Scientist: The target is a Rap1a immunity protein domain-containing protein from Rhizobium: MCAGLLCLPGGPALSKEKKVEFTVGDMLDHADEPRWFSAIVGAGKGIEGANLVMEGTKRPTLYCPPRRLAVTGDQYVRILRGYVEKNPDLAKQEMGSYGWIMAEALADTFPCRD

The starting antibody Fv, numbered sequentially along each chain: VH: QVQLQESGPGLVAPSQSLSITCTVSGFSLTEYDVNWVRQPPGKGLEWLGMIADLGRTAYNSALKSRLSISKDNSKSQVFLKMNSLHTDDTARYYCAREFFFTMDYWGQGTTVTVSS VL: DIVLTQSPASLSASVGETVTITCRASGNVKNFFAWYQQKQGKSPQLLVYYASNLADGVPSRFSGSGSGTQYSLKINSLQPDDFGSYYCQHSYKLTTFGGGTKLEIK

All structures and binding changes here are computed predictions, not laboratory measurements.

In the first round, is there any binding benefit from VL Phe32→Met?

Colleague: Yes, a large predicted benefit, so it becomes the baseline. Phe32, in CDR-L1, lies against target Phe22, Trp36 and Met95, and methionine keeps the first two. The pose shifts, and VL Leu94 gains packing and a backbone hydrogen bond with target Glu33. A flexible hydrophobic chain may let the antibody settle better than a rigid ring does.

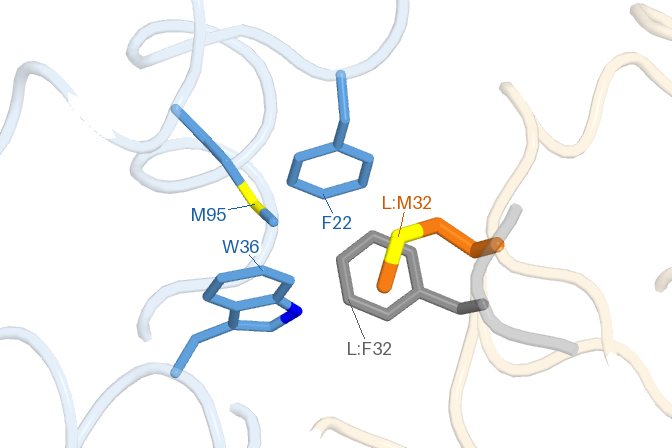
VL Phe32→Met by target Phe22, Trp36 and Met95, with the old side chain gray, the new orange and target residues blue. In every panel, a dashed line is a polar contact in that particular model; the discussion ignores those that don't recur across predictions.

Scientist: Rank VH Leu54→Arg/VL Tyr92→Phe against the baseline.

Colleague: The baseline is predicted to bind more strongly. Leu54, in CDR-H2, covers target Phe37, Ser38 and Val41; arginine loses Phe37 and brings charge to a largely hydrophobic patch. Phe92, in CDR-L3, keeps tyrosine's contacts with target Phe22 and His30, adding a backbone hydrogen bond to His30. I suspect the arginine, though this pair cannot establish that.

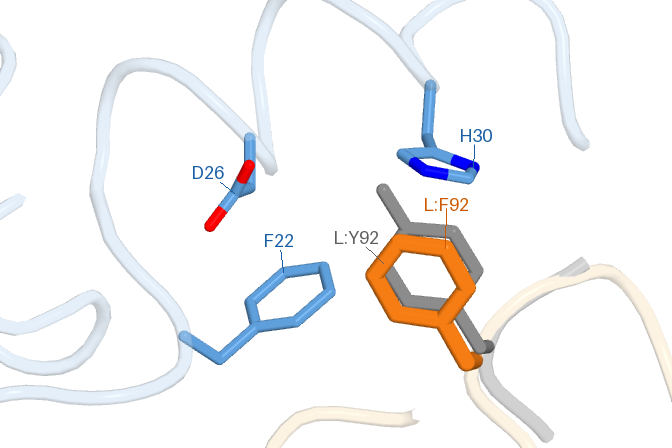
VL Tyr92→Phe near target Phe22, Asp26 and His30.

Scientist: How would you categorise VL Lys30→Val/Lys93→Asp?

Colleague: Strongly affinity-reducing in the prediction, with no reliable pose. In the baseline, Lys30 rests on target Glu21 and Phe22 and forms a salt bridge with Asp26, which valine cannot make. Lys93 only grazes target His30 and Glu33. Removing two positive charges and adding a negative one probably suits this acidic area poorly.

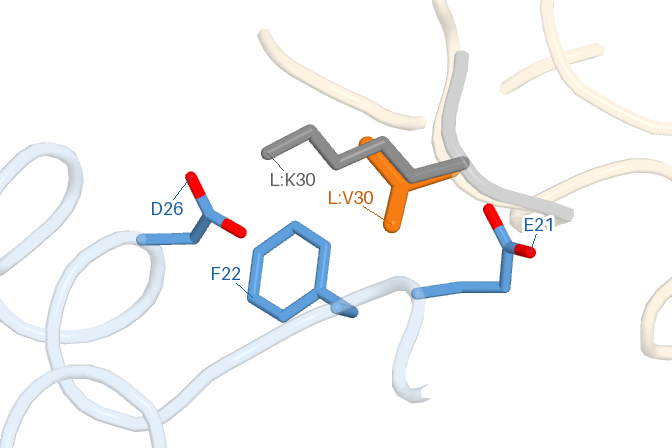
VL Lys30→Val overlaid on the earlier pose, near target Glu21, Phe22 and Asp26.

Scientist: How is binding affected by VH Arg56→Trp?

Colleague: Predicted binding falls sharply, and the placement becomes uncertain. Arg56, in CDR-H2, lies along target Pro34 and Phe37 while pairing with Asp74. Tryptophan offers hydrophobic surface but no charge, so the missing salt bridge, the ring's bulk, or both may be responsible.

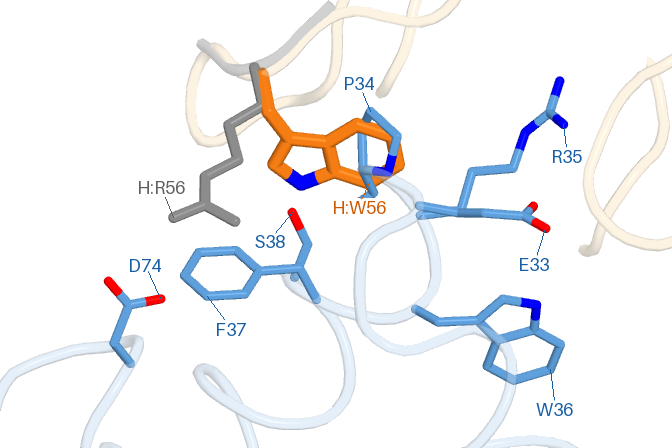
VH Arg56→Trp overlaid on the earlier pose, near target Pro34, Phe37 and Asp74.

Scientist: Does VH Asp33→Lys/Arg56→Phe/Ala58→Leu bring any benefit?

Colleague: None; it is a major predicted liability, without a dependable pose. Another aromatic replaces the arginine that pairs with target Asp74. Leucine might also crowd target Pro34, where Ala58 sits, and lysine introduces positive charge where Asp33 skims target Arg35. Any of these could contribute.

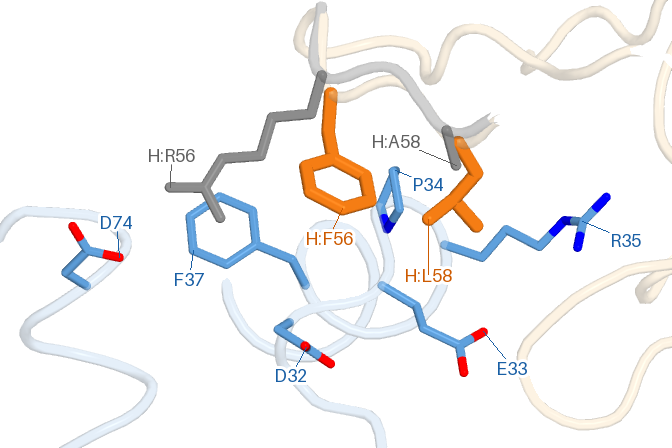
VH Arg56→Phe/Ala58→Leu overlaid on the earlier pose, near target Pro34, Phe37 and Asp74.

Scientist: Which binds more strongly, VH Leu54→Ile/Glu98→Asp or the baseline?

Colleague: The baseline, by the prediction. Isoleucine holds target Phe37 and Ser38 but misses Val41. In CDR-H3, Asp98 retains glutamate's salt bridge to target Arg35 without its packing, and VH Asn35 loses its hydrogen bond to that arginine. Both edits preserve the chemistry, but perhaps not the reach.

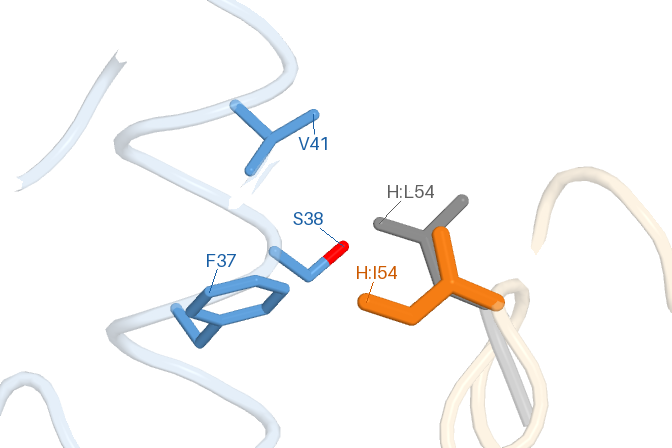
VH Leu54→Ile near target Phe37, Ser38 and Val41.

Scientist: What category fits VH Phe101→Tyr/VL Asn53→His?

Colleague: Affinity-neutral as modelled, so the baseline stays. Phe101, in CDR-H3, meets target Arg35 and Trp36, whereas tyrosine meets only Arg35. That arginine also loses its hydrogen bond from VH Asn35 and packing from VH Met50 and Glu98. Neither residue at VL 53 steadily touches the target. The contacts don't explain why these losses are tolerated.

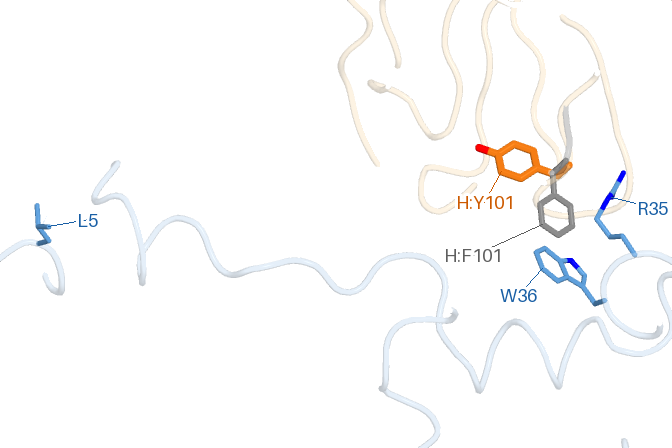
VH Phe101→Tyr near target Leu5, Arg35 and Trp36.

Scientist: What does VL Tyr92→Phe alone do to binding?

Colleague: Essentially nothing is predicted to change, and it isn't kept. The ring still contacts target Phe22 and His30, with an added backbone hydrogen bond to His30, while VL Met32 loses target Trp36. The hydroxyl seems dispensable, which points to VH Leu54→Arg as the problem in round two.

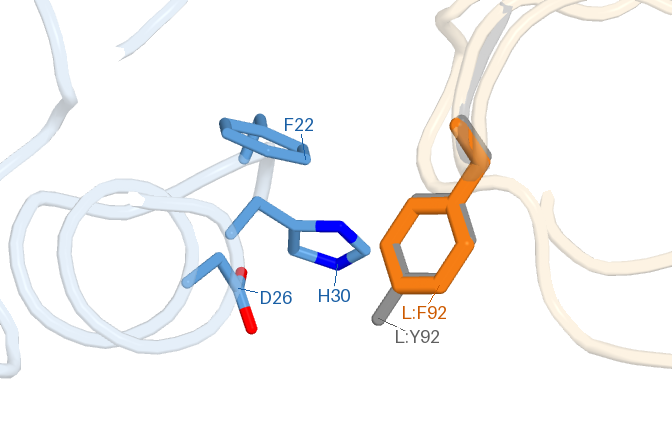
VL Tyr92→Phe beside target Phe22, Asp26 and His30.

Scientist: Is anything gained from VH Thr57→Lys/Glu98→Asp/VL Leu94→Ala?

Colleague: No, predicted binding is far weaker. Position 57 only brushes target Pro34 either way, and Asp98 here keeps both packing and the salt bridge with target Arg35. The clearest change is in CDR-L3: Leu94 packs against target Glu33 and makes backbone hydrogen bonds to Glu33 and Arg35, while alanine hardly reaches Glu33. Leucine may hold that backbone in position, though its effect isn't isolated.

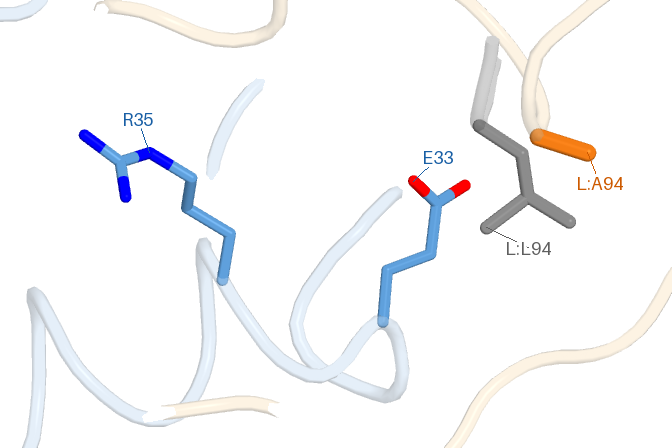
VL Leu94→Ala near target Glu33 and Arg35.

Scientist: Where does VL Tyr49→Phe rank against the baseline?

Colleague: They look equivalent in predicted binding, so the tyrosine stays. Neither ring makes a consistent target contact from this framework position, which presumably leaves little to lose with the hydroxyl.

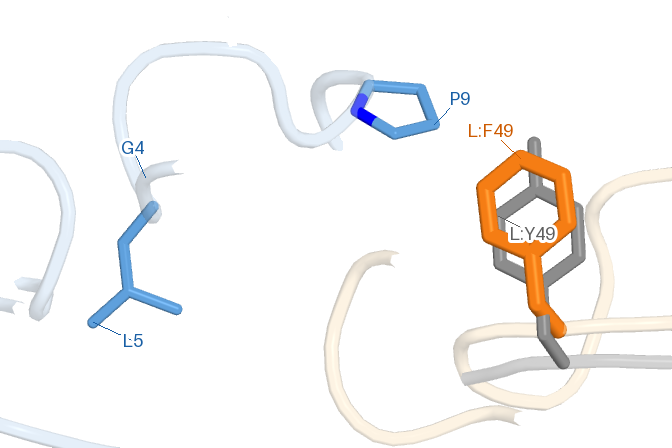
VL Tyr49→Phe with target Gly4, Leu5 and Pro9.

Scientist: How would you class VH Leu54→Val?

Colleague: Affinity-reducing, as computed. Like isoleucine, valine contacts target Phe37 and Ser38 but not Val41. Target Arg35 loses the VH Asn35 hydrogen bond and VH Glu98 packing, although VH Phe101 picks up target Met95. Of the four residues seen here, only leucine spans both Phe37 and Val41, which may be its advantage.

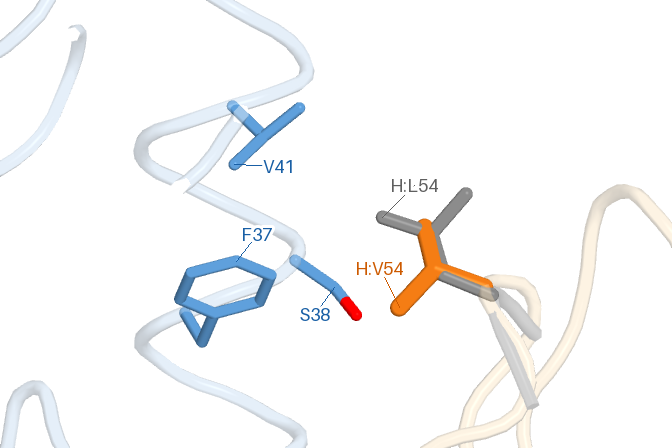
VH Leu54→Val near target Phe37, Ser38 and Val41.

Scientist: How does binding respond to VH Asn35→Ser/VL Asn31→Gly?

Colleague: Positively in the prediction, making this the new baseline. Ser35, in CDR-H1, gives up asparagine's hydrogen bond to target Arg35 and only just touches it. In CDR-L1, Gly31 turns a marginal contact with target Glu21 into a backbone hydrogen bond, and the pose shifts. Glycine may permit a closer approach, but the credit belongs to the pair.

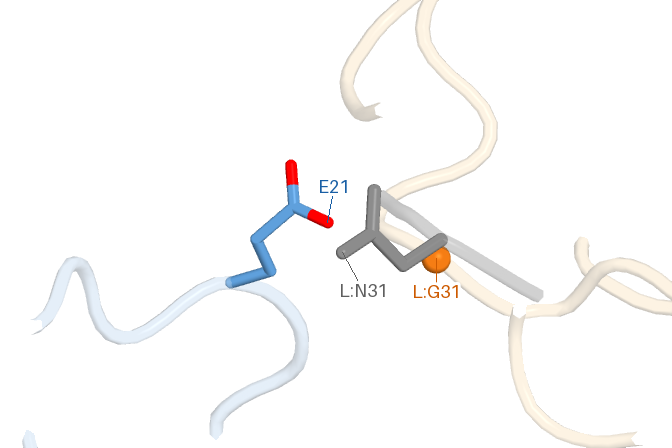
VL Asn31→Gly near target Glu21.

Scientist: Any benefit from VH Ala58→Pro/VL Tyr50→Lys?

Colleague: None. The predicted loss is large, and no convincing pose emerges. In the baseline, Ala58 sits against target Pro34, and Tyr50, in CDR-L2, against target Met95. Proline could distort the backbone, while lysine puts a charge where a ring meets a hydrophobic residue.

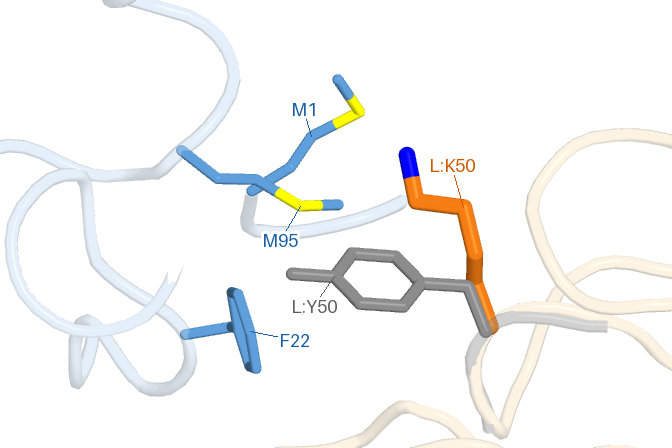
VL Tyr50→Lys overlaid on the earlier pose, with target Met1, Phe22 and Met95.

Scientist: Rank VH Glu98→Tyr/VL Leu94→Phe against the baseline.

Colleague: The baseline is expected to bind far more strongly; the variant cannot be placed with confidence. Tyrosine cannot reproduce Glu98's salt bridge to target Arg35, and phenylalanine enlarges the residue whose backbone bonds to target Glu33 and Arg35. Two new rings may overcrowd this site.

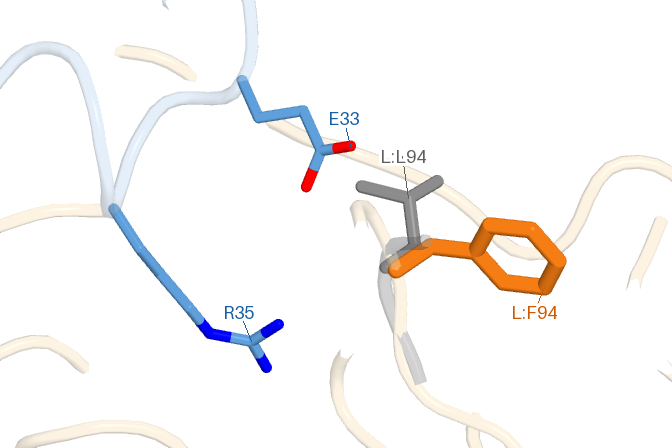
VL Leu94→Phe overlaid on the earlier pose, near target Glu33 and Arg35.

Scientist: Which category does VH Ser35→Ala fall into?

Colleague: Affinity-reducing, the prediction says. Serine's faint contact with target Arg35 disappears, as does VH Met50's packing on that arginine. A small polar group may help organise this pocket even without a direct hydrogen bond to the target.

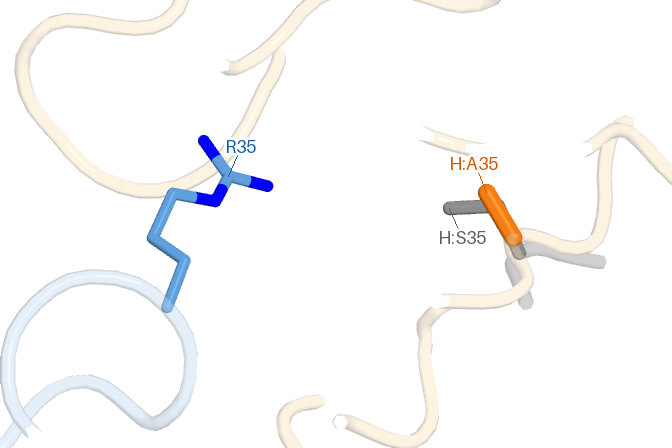
VH Ser35→Ala near target Arg35.

Scientist: How is binding affected by VH Glu98→Ser/VL Gly31→Asn/Met32→Phe?

Colleague: Very negatively as modelled, with no trustworthy pose. Serine removes the charge that pairs with target Arg35. The VL edits restore the starting residues, replacing the glycine that bonds to target Glu21 and the methionine against target Phe22 and Trp36. Phe32 has already fared worse than methionine, so Ser98 needn't explain the whole loss.

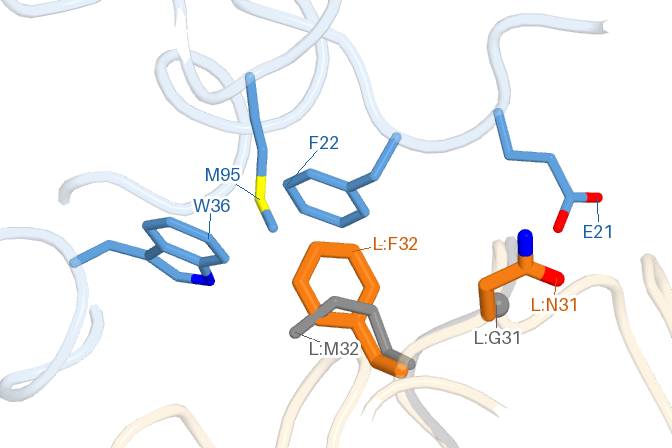
VL Gly31→Asn/Met32→Phe overlaid on the earlier pose, near target Glu21, Phe22, Trp36 and Met95.

Scientist: Is there a benefit from VH Asp33→Ser/Phe100→Glu/VL Ser52→Arg?

Colleague: Yes, a predicted one, and all three enter the baseline. Asp33 only skims target Arg35, and none of the other old or new residues makes a steady target contact. Elsewhere, VL Lys30 gains backbone-to-backbone hydrogen bonds with target Glu21 and Phe22, and VL Met32 reaches target Met95. The effect appears indirect, and the contacts don't reveal which edit causes it.

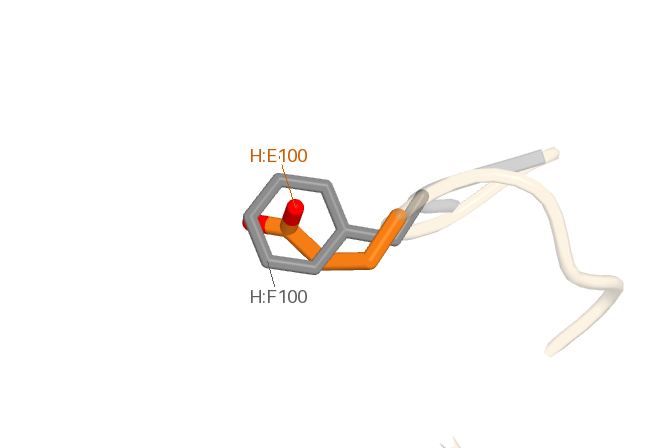
VH Phe100→Glu, with no target residue close enough to be drawn.

Scientist: Which is stronger, VH Phe101→Tyr alone or the baseline?

Colleague: The baseline has the stronger predicted binding. Both rings lie against target Arg35 and Trp36, so the contacts don't explain the difference. Tyrosine is tolerated in round seven, with another edit and an earlier baseline, so its cost may depend on context.

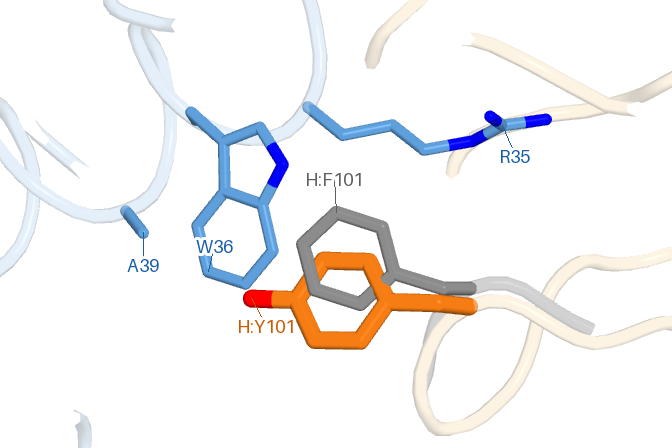
VH Phe101→Tyr near target Arg35, Trp36 and Ala39.

Scientist: Which design is best overall?

Colleague: The one from round seventeen, carrying VH Asp33→Ser/Asn35→Ser/Phe100→Glu and VL Asn31→Gly/Phe32→Met/Ser52→Arg. It has a confidently modelled interface and is predicted to bind far better than the start.

Its sequence is: VH: QVQLQESGPGLVAPSQSLSITCTVSGFSLTEYSVSWVRQPPGKGLEWLGMIADLGRTAYNSALKSRLSISKDNSKSQVFLKMNSLHTDDTARYYCAREFEFTMDYWGQGTTVTVSS VL: DIVLTQSPASLSASVGETVTITCRASGNVKGMFAWYQQKQGKSPQLLVYYARNLADGVPSRFSGSGSGTQYSLKINSLQPDDFGSYYCQHSYKLTTFGGGTKLEIK

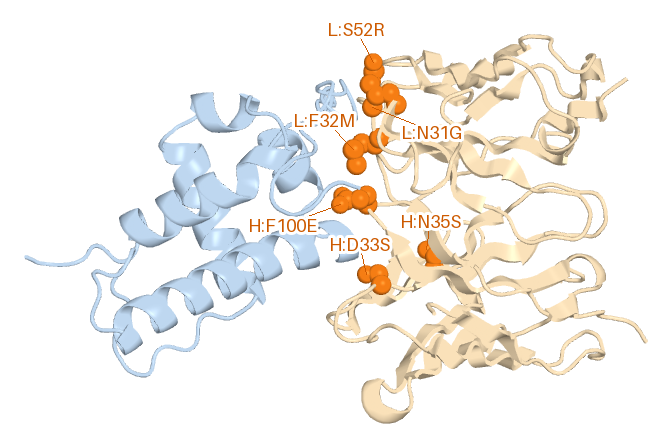
The final complex, with the target pale blue, the binder pale orange and side chains that differ from the start as orange spheres.

Scientist: What does this target want from a binder?

Colleague: The predictions favor complementary charges at three sites: VH Glu98 for target Arg35, VH Arg56 for target Asp74, and VL Lys30 for target Asp26. Around target Arg35, they favor small, polar VH Ser35, aromatic VH Phe101, and hydrogen bonds from VL Thr95 and the VL Leu94 backbone.

Hydrophobic shape matters too: VH Leu54 spans target Phe37 and Val41, and flexible VL Met32 fits against target Phe22, Trp36 and Met95. The best design also keeps small VH Ala58 beside target Pro34, rings at VL 50 and 92, and VL Gly31 close to target Glu21.

They argue against aromatics at VH 56 and against β-branched or charged residues at VH 54. With less certainty, since those edits come in groups, avoid removing the charges at VH 98 and VL 30 or resizing VL Leu94.